# Fitting a helical minibinder to TusB/DsrH

A protein surface that mixes hydrocarbon with polar groups poses a double problem: a binder must cover the nonpolar side chains closely while compensating the polar atoms for the water they lose. The site considered here, on the sulfur relay protein TusB/DsrH from Acinetobacter, presented such a mixture, with aliphatic and aromatic residues lying among aspartates, amides and hydroxyls.

The target sequence, possibly a single domain of the protein, was: MNKKTLIIIQAPYSNLAKVWSELYQFALVDDPIVIMGEALLTVPDEIFNNYRNIYCLDSDVNLLNQTNHTQINILQYSDFADLILEFNHCITLK

The starting 63-residue minibinder was: PSKLGISPEDFLQLMNDALVGLADDLFPNGPNSPKNRKEFKRKVATLKTISDIVMEAFEKEAQ

Backbone model:
């Protein structure tokens, strides 16, 4: 299997523009991207257009609007664990 | 403020931090060994149990 990177977005609202810009520099279309917390409130349309595997945790689901809910895959903690175990490389953007 | 001494929002942020911390602990050693995989899954399951208990307490407090 090719070397995919698991990417976690954990930035506060005030740092999100920088974090999205960093993501665009290195992330591949099929890289899984788990978006946590406040970042879920302001996900740019470009993320949904460019990346195929976008996730959030079920515990954060109340932060989703209707559009995000249809475009983001919801993970239980056990699903998150399984996802982590499939990769040897994880990058957290804060 | 909640009698639990933390808001639900702050608690969930702590839970997200803990999940990321568990993931970070795997990568110096890698996830490939059966022991590492078993311990990681057990720790995540423990976090889920704690989260469920605490979030239920928040729900009861809001009633």
């Amino acid at each position: 299997m090719n070397k995919k990177t698991l990417i976690i977005i954990q930035a506060p609202y005030s740092n999100l523009a920088k974090v999205w810009s960093e993501l665009y520099q290195f992330a591949l279309v099929d890289d899984p991207i788990v978006i946590m917390g406040e970042a879920l409130l302001t996900v740019p349309d470009e993320i949904f257009n460019n990346y195929r595997n976008i996730y959030c945790l079920d515990s954060d689901v109340n932060l989703l609007n209707q559009t995000n809910h249809t475009q983001i895959n919801i993970l239980q903690y056990s699903d998150f664990a399984d996802l982590i175990l499939e990769f040897n490389h994880c990058i957290t953007l804060k | 403020p909640s009698k639990l001494g933390i808001s639900p929002e702050d608690f969930l942020q702590l839970m997200n931090d803990a999940l990321v911390g568990l993931a970070d602990d795997l990568f110096p050693n890698g996830p490939n060994s059966p022991k590492n995989r078993k311990e990681f899954k057990r720790k995540v399951a423990t976090l889920k149990t704690i989260s469920d208990i605490v979030m239920e307490a928040f729900e009861k407090e809001a009633q």

Two binder helices met the target. On helix 1, L19, V20, A23 and F27 supplied nonpolar contacts, while N16 and D17 hydrogen-bonded to target D60 and Q10, respectively. On helix 2, R37, F40, K41, V44, L47 and K48 lay along the target's helical surface from Y77 to L85.

All structures and binding outcomes described here were computed, and none was tested by experiment. Each variant was made from, and compared with, the best design so far, called the reference.

## K48G

Introducing K48G was predicted to raise binding to the target. The lysine on helix 2 had rested against target Y77, which glycine scarcely reached, and elsewhere binder F27 gained contact with target F87. Removing a long side chain may have let the binder settle differently, although the local contacts alone did not explain the gain. This variant became the reference.

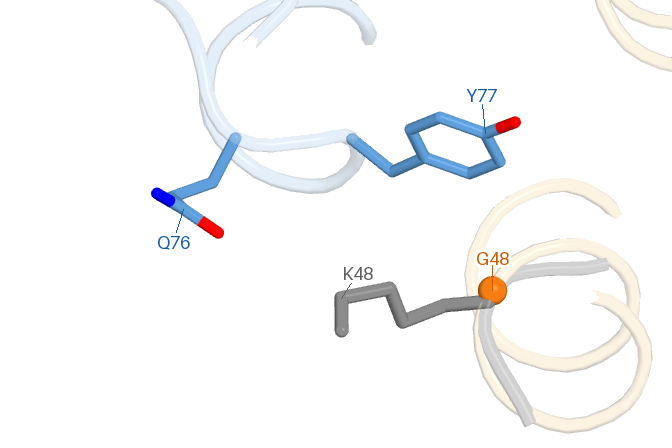
K48G is shown near target Q76 and Y77, with the old side chain in gray, the new residue in orange and the target residues in blue. The close-ups each come from a single predicted structure, whose polar contacts are dashed; a bond that most other predictions lack is treated as absent in the text.

## F27V, R37L and F40W

Together, F27V, R37L and F40W appeared to impair predicted binding severely. In the reference, F27 had covered target I84 and the loop from F87 to C90, R37 had hydrogen-bonded to the backbone of target L85, and F40 had fitted against target A81, I84 and L85. The variant could not be placed reliably on the target. Lost aromatic surface, a lost hydrogen bond donor or added bulk could each have contributed, and the mutations were discarded as a set.

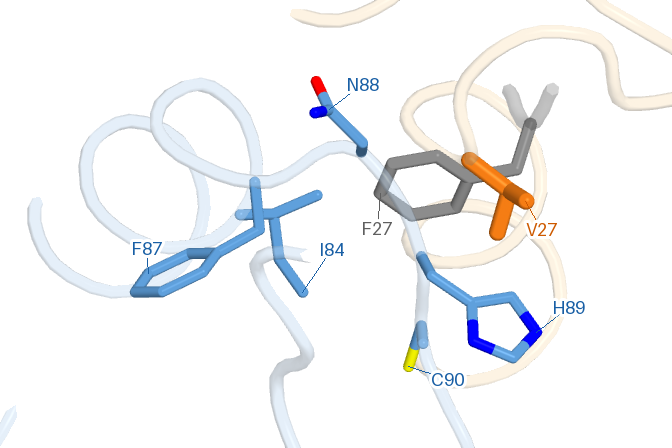
F27V is overlaid on the earlier design's pose, beside target I84, F87, N88, H89 and C90.

## L19R

Against the target, the L19R variant performed far worse than the reference in the prediction. Leucine on helix 1 had nestled among target L57, Y77 and F80, whereas arginine yielded no dependable bound arrangement. The likely cause was the cost of drawing a charged group out of water into nonpolar surroundings. Leucine was retained.

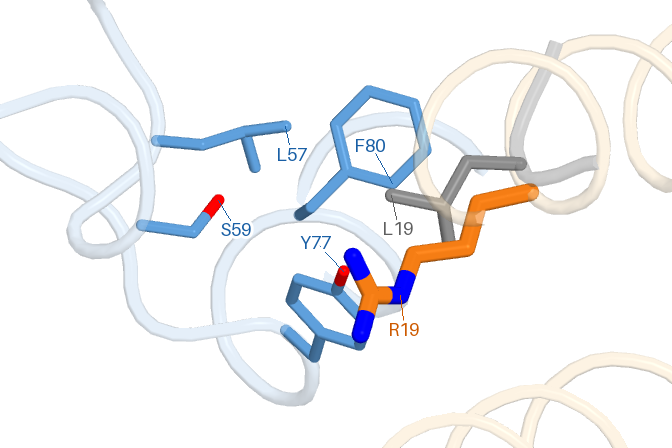
L19R is superimposed on the earlier design's pose, with target L57, S59, Y77 and F80.

## L19H

When L19H was made, the binder was expected to bind far worse. Again, the leucine contacts with target L57, Y77 and F80 gave way to an uncertain placement. Histidine is shorter than arginine and often neutral, so the two results together suggested that polarity or altered shape could disrupt this patch even without a full charge. The reference was unchanged.

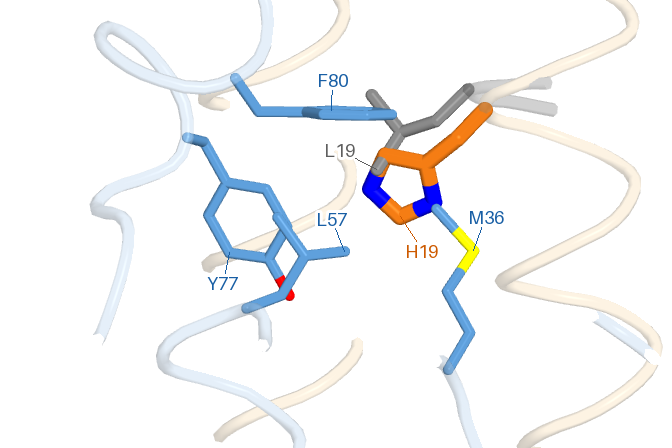
L19H is shown with target M36, L57, Y77 and F80.

## D17S, D24E and S51L

Here D17S, D24E and S51L were examined together, and predicted binding was enhanced. On helix 1, S17 preserved the hydrogen bond that aspartate had made to target Q10, and the longer E24 formed one with target T92, which D24 had only grazed. On helix 2, L51 lay against target S59 and Y77, where serine had just brushed the tyrosine. Binder A23 also gained contact with target F80.

Added nonpolar coverage and the new hydrogen bond were both plausible benefits, but this comparison could not separate them. All three mutations entered the reference.

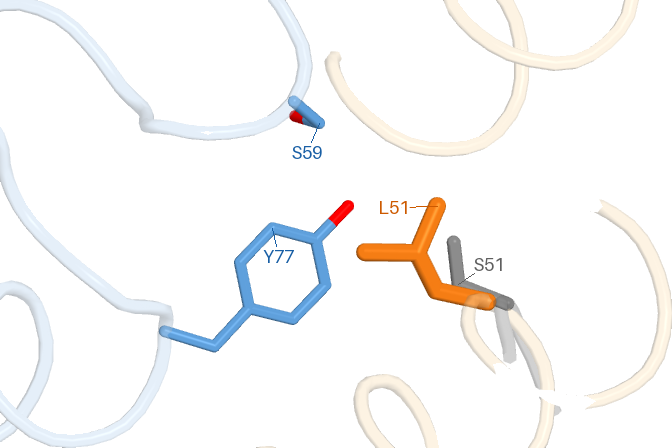
S51L is shown beside target S59 and Y77.

## K41H

K41H gave a worse predicted binder. The lysine on helix 2 had formed a salt bridge with target D82 while leaning on target L85. Histidine touched target A81 and L85 but lost the ion pair. Its short, mostly neutral side chain apparently could not replace a flexible positive charge, and lysine was kept.

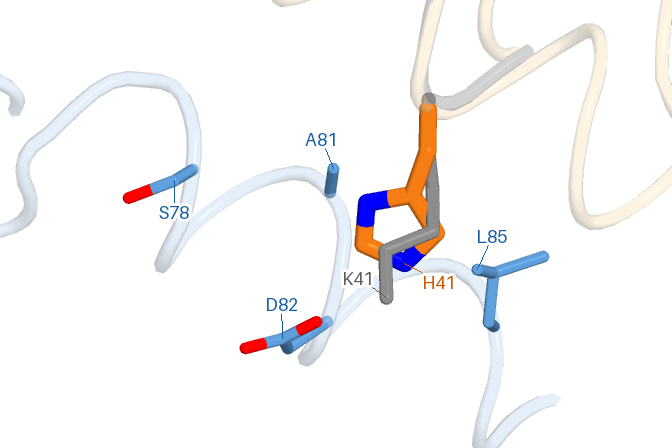
K41H is shown with target S78, A81, D82 and L85.

## L12M

Introducing L12M lowered computed binding. Leucine on helix 1 had made only glancing contact with target S59, and methionine met that residue more fully, so the contacts did not account for the decline. One possibility was that ordering a flexible side chain against a small polar residue cost more than it returned. The mutation was dropped.

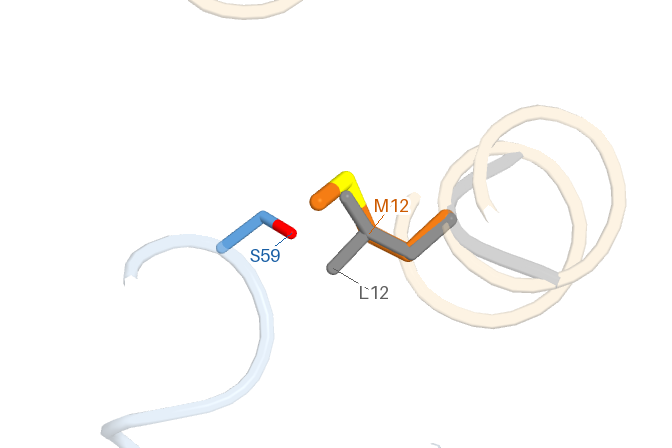
L12M is shown next to target S59.

## M15I, L26F and F27I

The combination of M15I, L26F and F27I appeared to impair modelled binding greatly. Locally, these helix 1 mutations looked tolerable: I15 kept the contact with target Y77, and F26 pressed against target I84 and L85, which leucine had hardly reached. I27 stayed against target I84, N88 and C90, exchanging target F87 for H89.

Helix 2, however, lost the R37 hydrogen bond to the backbone of target L85, the F40 contact with that same leucine, and the L51 contact with target S59. Reshaping one helix had perhaps shifted the seating of the other. No single mutation could be blamed, and none was kept.

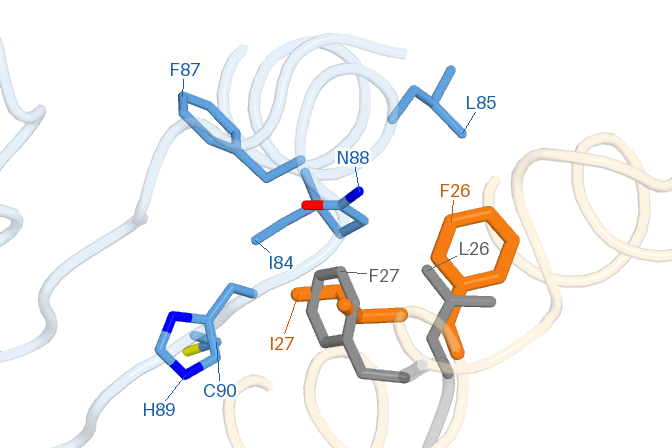
F27I and L26F are shown with target I84, L85, F87, N88, H89 and C90.

## R37W

Against the target, the R37W variant was predicted to perform far worse than the reference. Arginine on helix 2 had both touched target L85 and hydrogen-bonded to its backbone, but tryptophan gave no trustworthy complex. A bulky, rigid indole probably could not reproduce the reach and geometry of arginine, which remained in place.

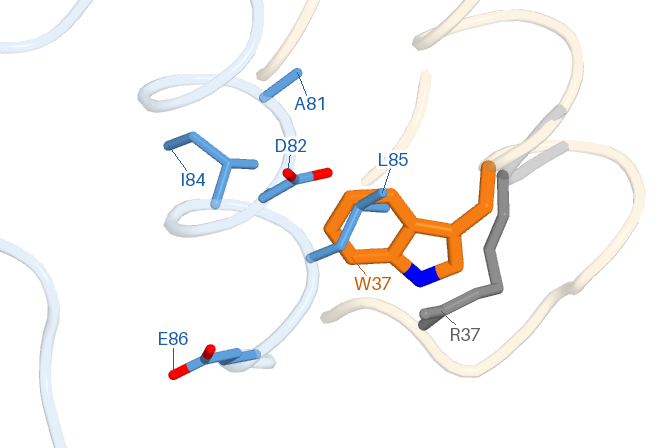
R37W is laid onto the earlier design's pose, near target A81, D82, I84, L85 and E86.

## R37H

With R37H made, the binder was expected to bind worse. Histidine preserved the contact with target L85 but not the backbone hydrogen bond. This milder setback was easier to interpret than the tryptophan result, because it suggested that merely touching the leucine was insufficient and that a donor had to reach the main chain. Arginine was again retained.

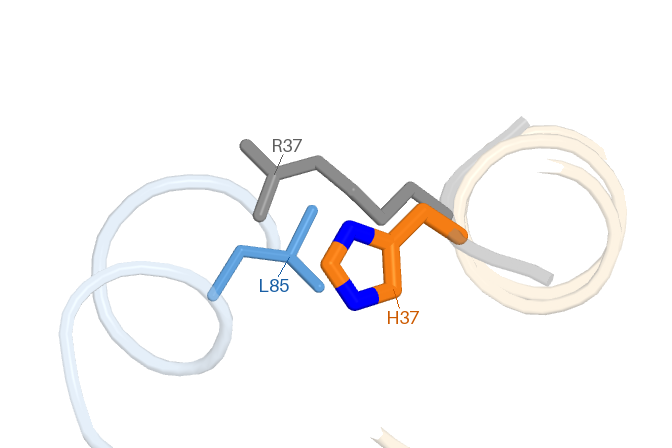
R37H is shown beside target L85.

## V44M

Here V44M was examined, and computed binding was diminished. Valine on helix 2 had sat against target Y77 and A81. Methionine kept both and extended to target F80, while binder A23 lost its own contact with that ring. The longer side chain may therefore have displaced existing packing when it reached further. Valine stayed in the reference.

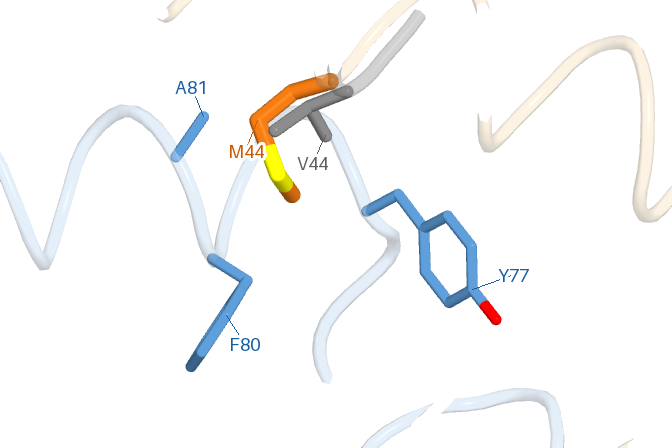
V44M is shown with target Y77, F80 and A81.

## N16E

N16E brought essentially no change in predicted binding. Asparagine on helix 1 had contacted target M36 and hydrogen-bonded to target D60. Glutamate touched target M36 and L57 but put a negative charge near the aspartate. Binder S17 also lost its hydrogen bond to target Q10, while binder L12 gained contact with target S59. Extra packing may have offset the poorer polar chemistry, and the mutation was not adopted.

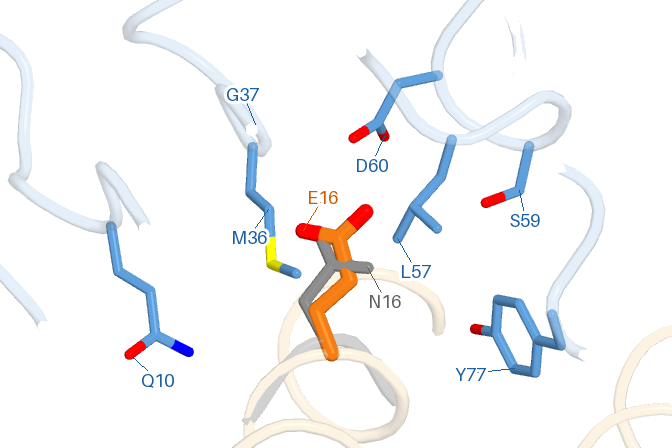
N16E is shown among target residues including Q10, M36, L57 and D60.

## M15R, R37Q and K41F

Together, M15R, R37Q and K41F appeared to weaken predicted binding sharply. The original residues had provided, respectively, contact with target Y77, the backbone hydrogen bond to target L85 and the salt bridge to target D82. No convincing pose emerged for the variant, and it was rejected. The result agreed with the earlier losses at binder positions 37 and 41, but left the separate effect of M15R unknown.

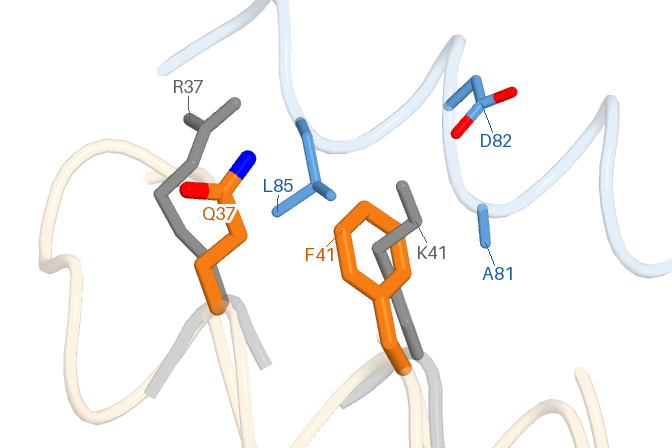
K41F and R37Q are overlaid on the earlier design's pose, with target A81, D82 and L85.

## E24D

E24D appeared to have no appreciable effect on modelled binding. Restoring the shorter aspartate on helix 1 reduced the hydrogen bond with target T92 to a marginal contact, and binder A23 drew away from target F80. Because this reversal cost so little, the earlier joint gain probably owed more to D17S, S51L or both. The reference kept E24.

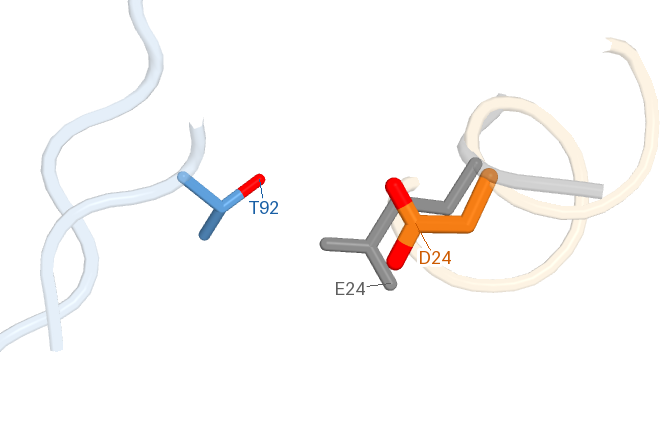
E24D is shown next to target T92.

## P28A

Against the target, the P28A variant performed better than the reference in the prediction. Proline on helix 1 had only skimmed target N88, and alanine made no persistent target contact. Instead, P31 in the binder's loop came to rest on that asparagine, while binder A23 lost contact with target F80.

Proline restricts the backbone and lacks an amide hydrogen, so its replacement may have let the end of the helix and the adjoining loop sit more favorably. This variant became the reference.

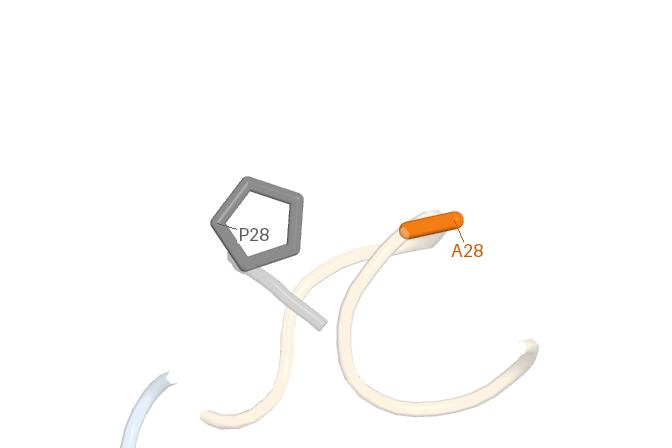
P28A is shown with the old binder laid onto the new pose and no target residue close enough to be drawn.

## S17I

When S17I was made, the binder was expected to bind about equally well. Isoleucine on helix 1 gave up the serine's hydrogen bond and hardly met target Q10. That glutamine instead gained a backbone-mediated hydrogen bond with binder N16 and a contact with binder V20, which may have compensated. Serine was kept.

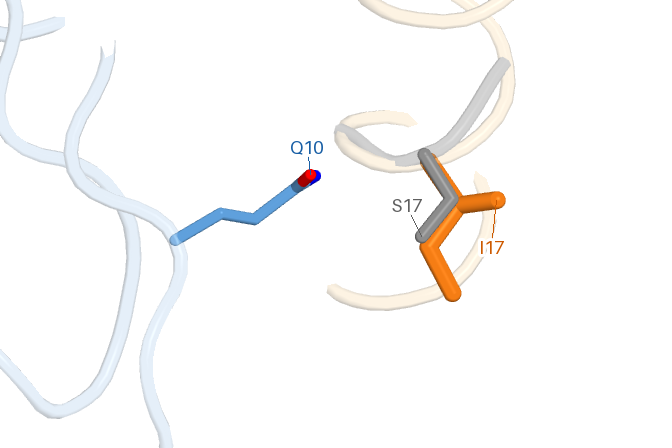
S17I is shown beside target Q10.

## F27Y

Here F27Y was examined, and predicted binding was largely unaffected. Tyrosine on helix 1 preserved the ring's contacts with target I84 and the loop from F87 to C90, and added a hydrogen bond to the backbone of target I84. That bond may only have repaid the cost of removing water from the hydroxyl. Phenylalanine remained in the reference.

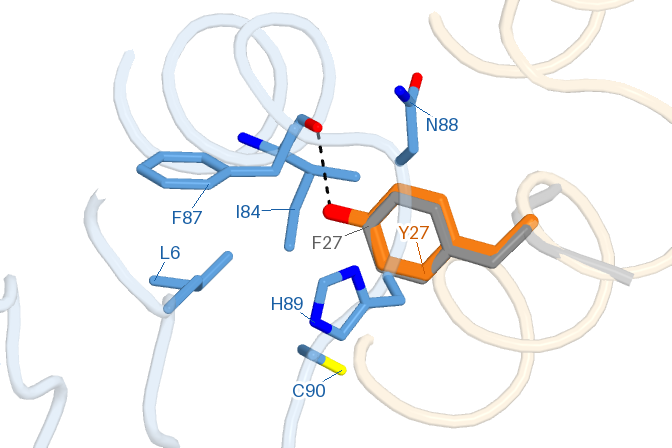
F27Y is shown with target L6, I84, F87, N88, H89 and C90.

## E24Q

E24Q produced no clear change in computed binding. In the current reference, E24 on helix 1 made only slight contact with target T92, and glutamine did likewise. Together with the aspartate result, this suggested that neither charge nor exact length mattered much here. The mutation was not carried forward.

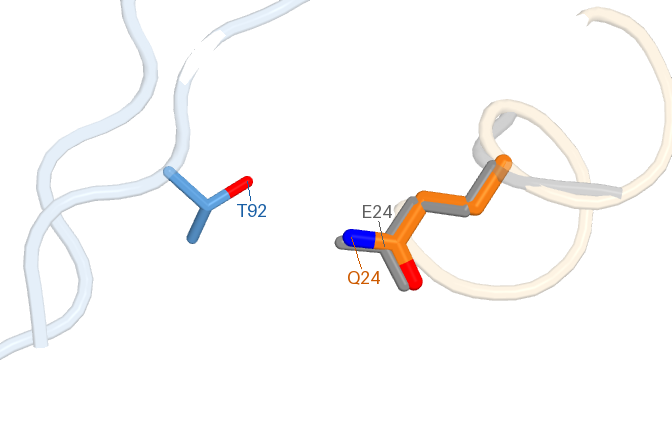
E24Q is shown near target T92.

## The design with D17S, D24E, P28A, K48G and S51L

The best design overall was the reference established by P28A, which also carried K48G, D17S, D24E and S51L. It was predicted to bind far better than the starting design, and its interface was modelled with confidence.

Its sequence was: PSKLGISPEDFLQLMNSALVGLAEDLFANGPNSPKNRKEFKRKVATLGTILDIVMEAFEKEAQ

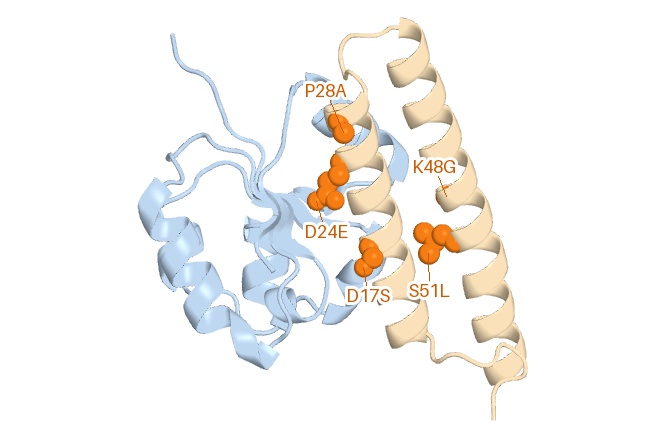
The whole final complex is shown with the target in pale blue, the binder in pale orange and the side chains that differ from the start as orange spheres.

## What the target wanted from a binder

The predictions favored a closely fitted nonpolar center. On binder helix 1, this meant leucine at position 19 against target L57, Y77 and F80, and phenylalanine or tyrosine at 27 against target I84 and the neighboring loop. On helix 2, compact valine was preferred to methionine at 44. Binder M15, V20, A23, F40, L47 and L51 completed this surface, although their individual contributions were not isolated.

Beside that center, the predictions favored long, basic side chains: arginine at binder position 37 to reach the backbone of target L85, and lysine at 41 to pair with target D82. They also favored glycine at 48 and alanine at 28, probably through indirect effects on fit. Binder positions 16, 17 and 24 tolerated the alternatives tried.

The changes to avoid, according to the predictions, were polar residues at binder position 19, loss of the polar interactions at 37 or 41, methionine at 12 or 44, and the combinations that removed the ring at 27 while enlarging 26 or 40. An added contact did not by itself improve predicted binding, and had to be weighed against changes across the rest of the interface.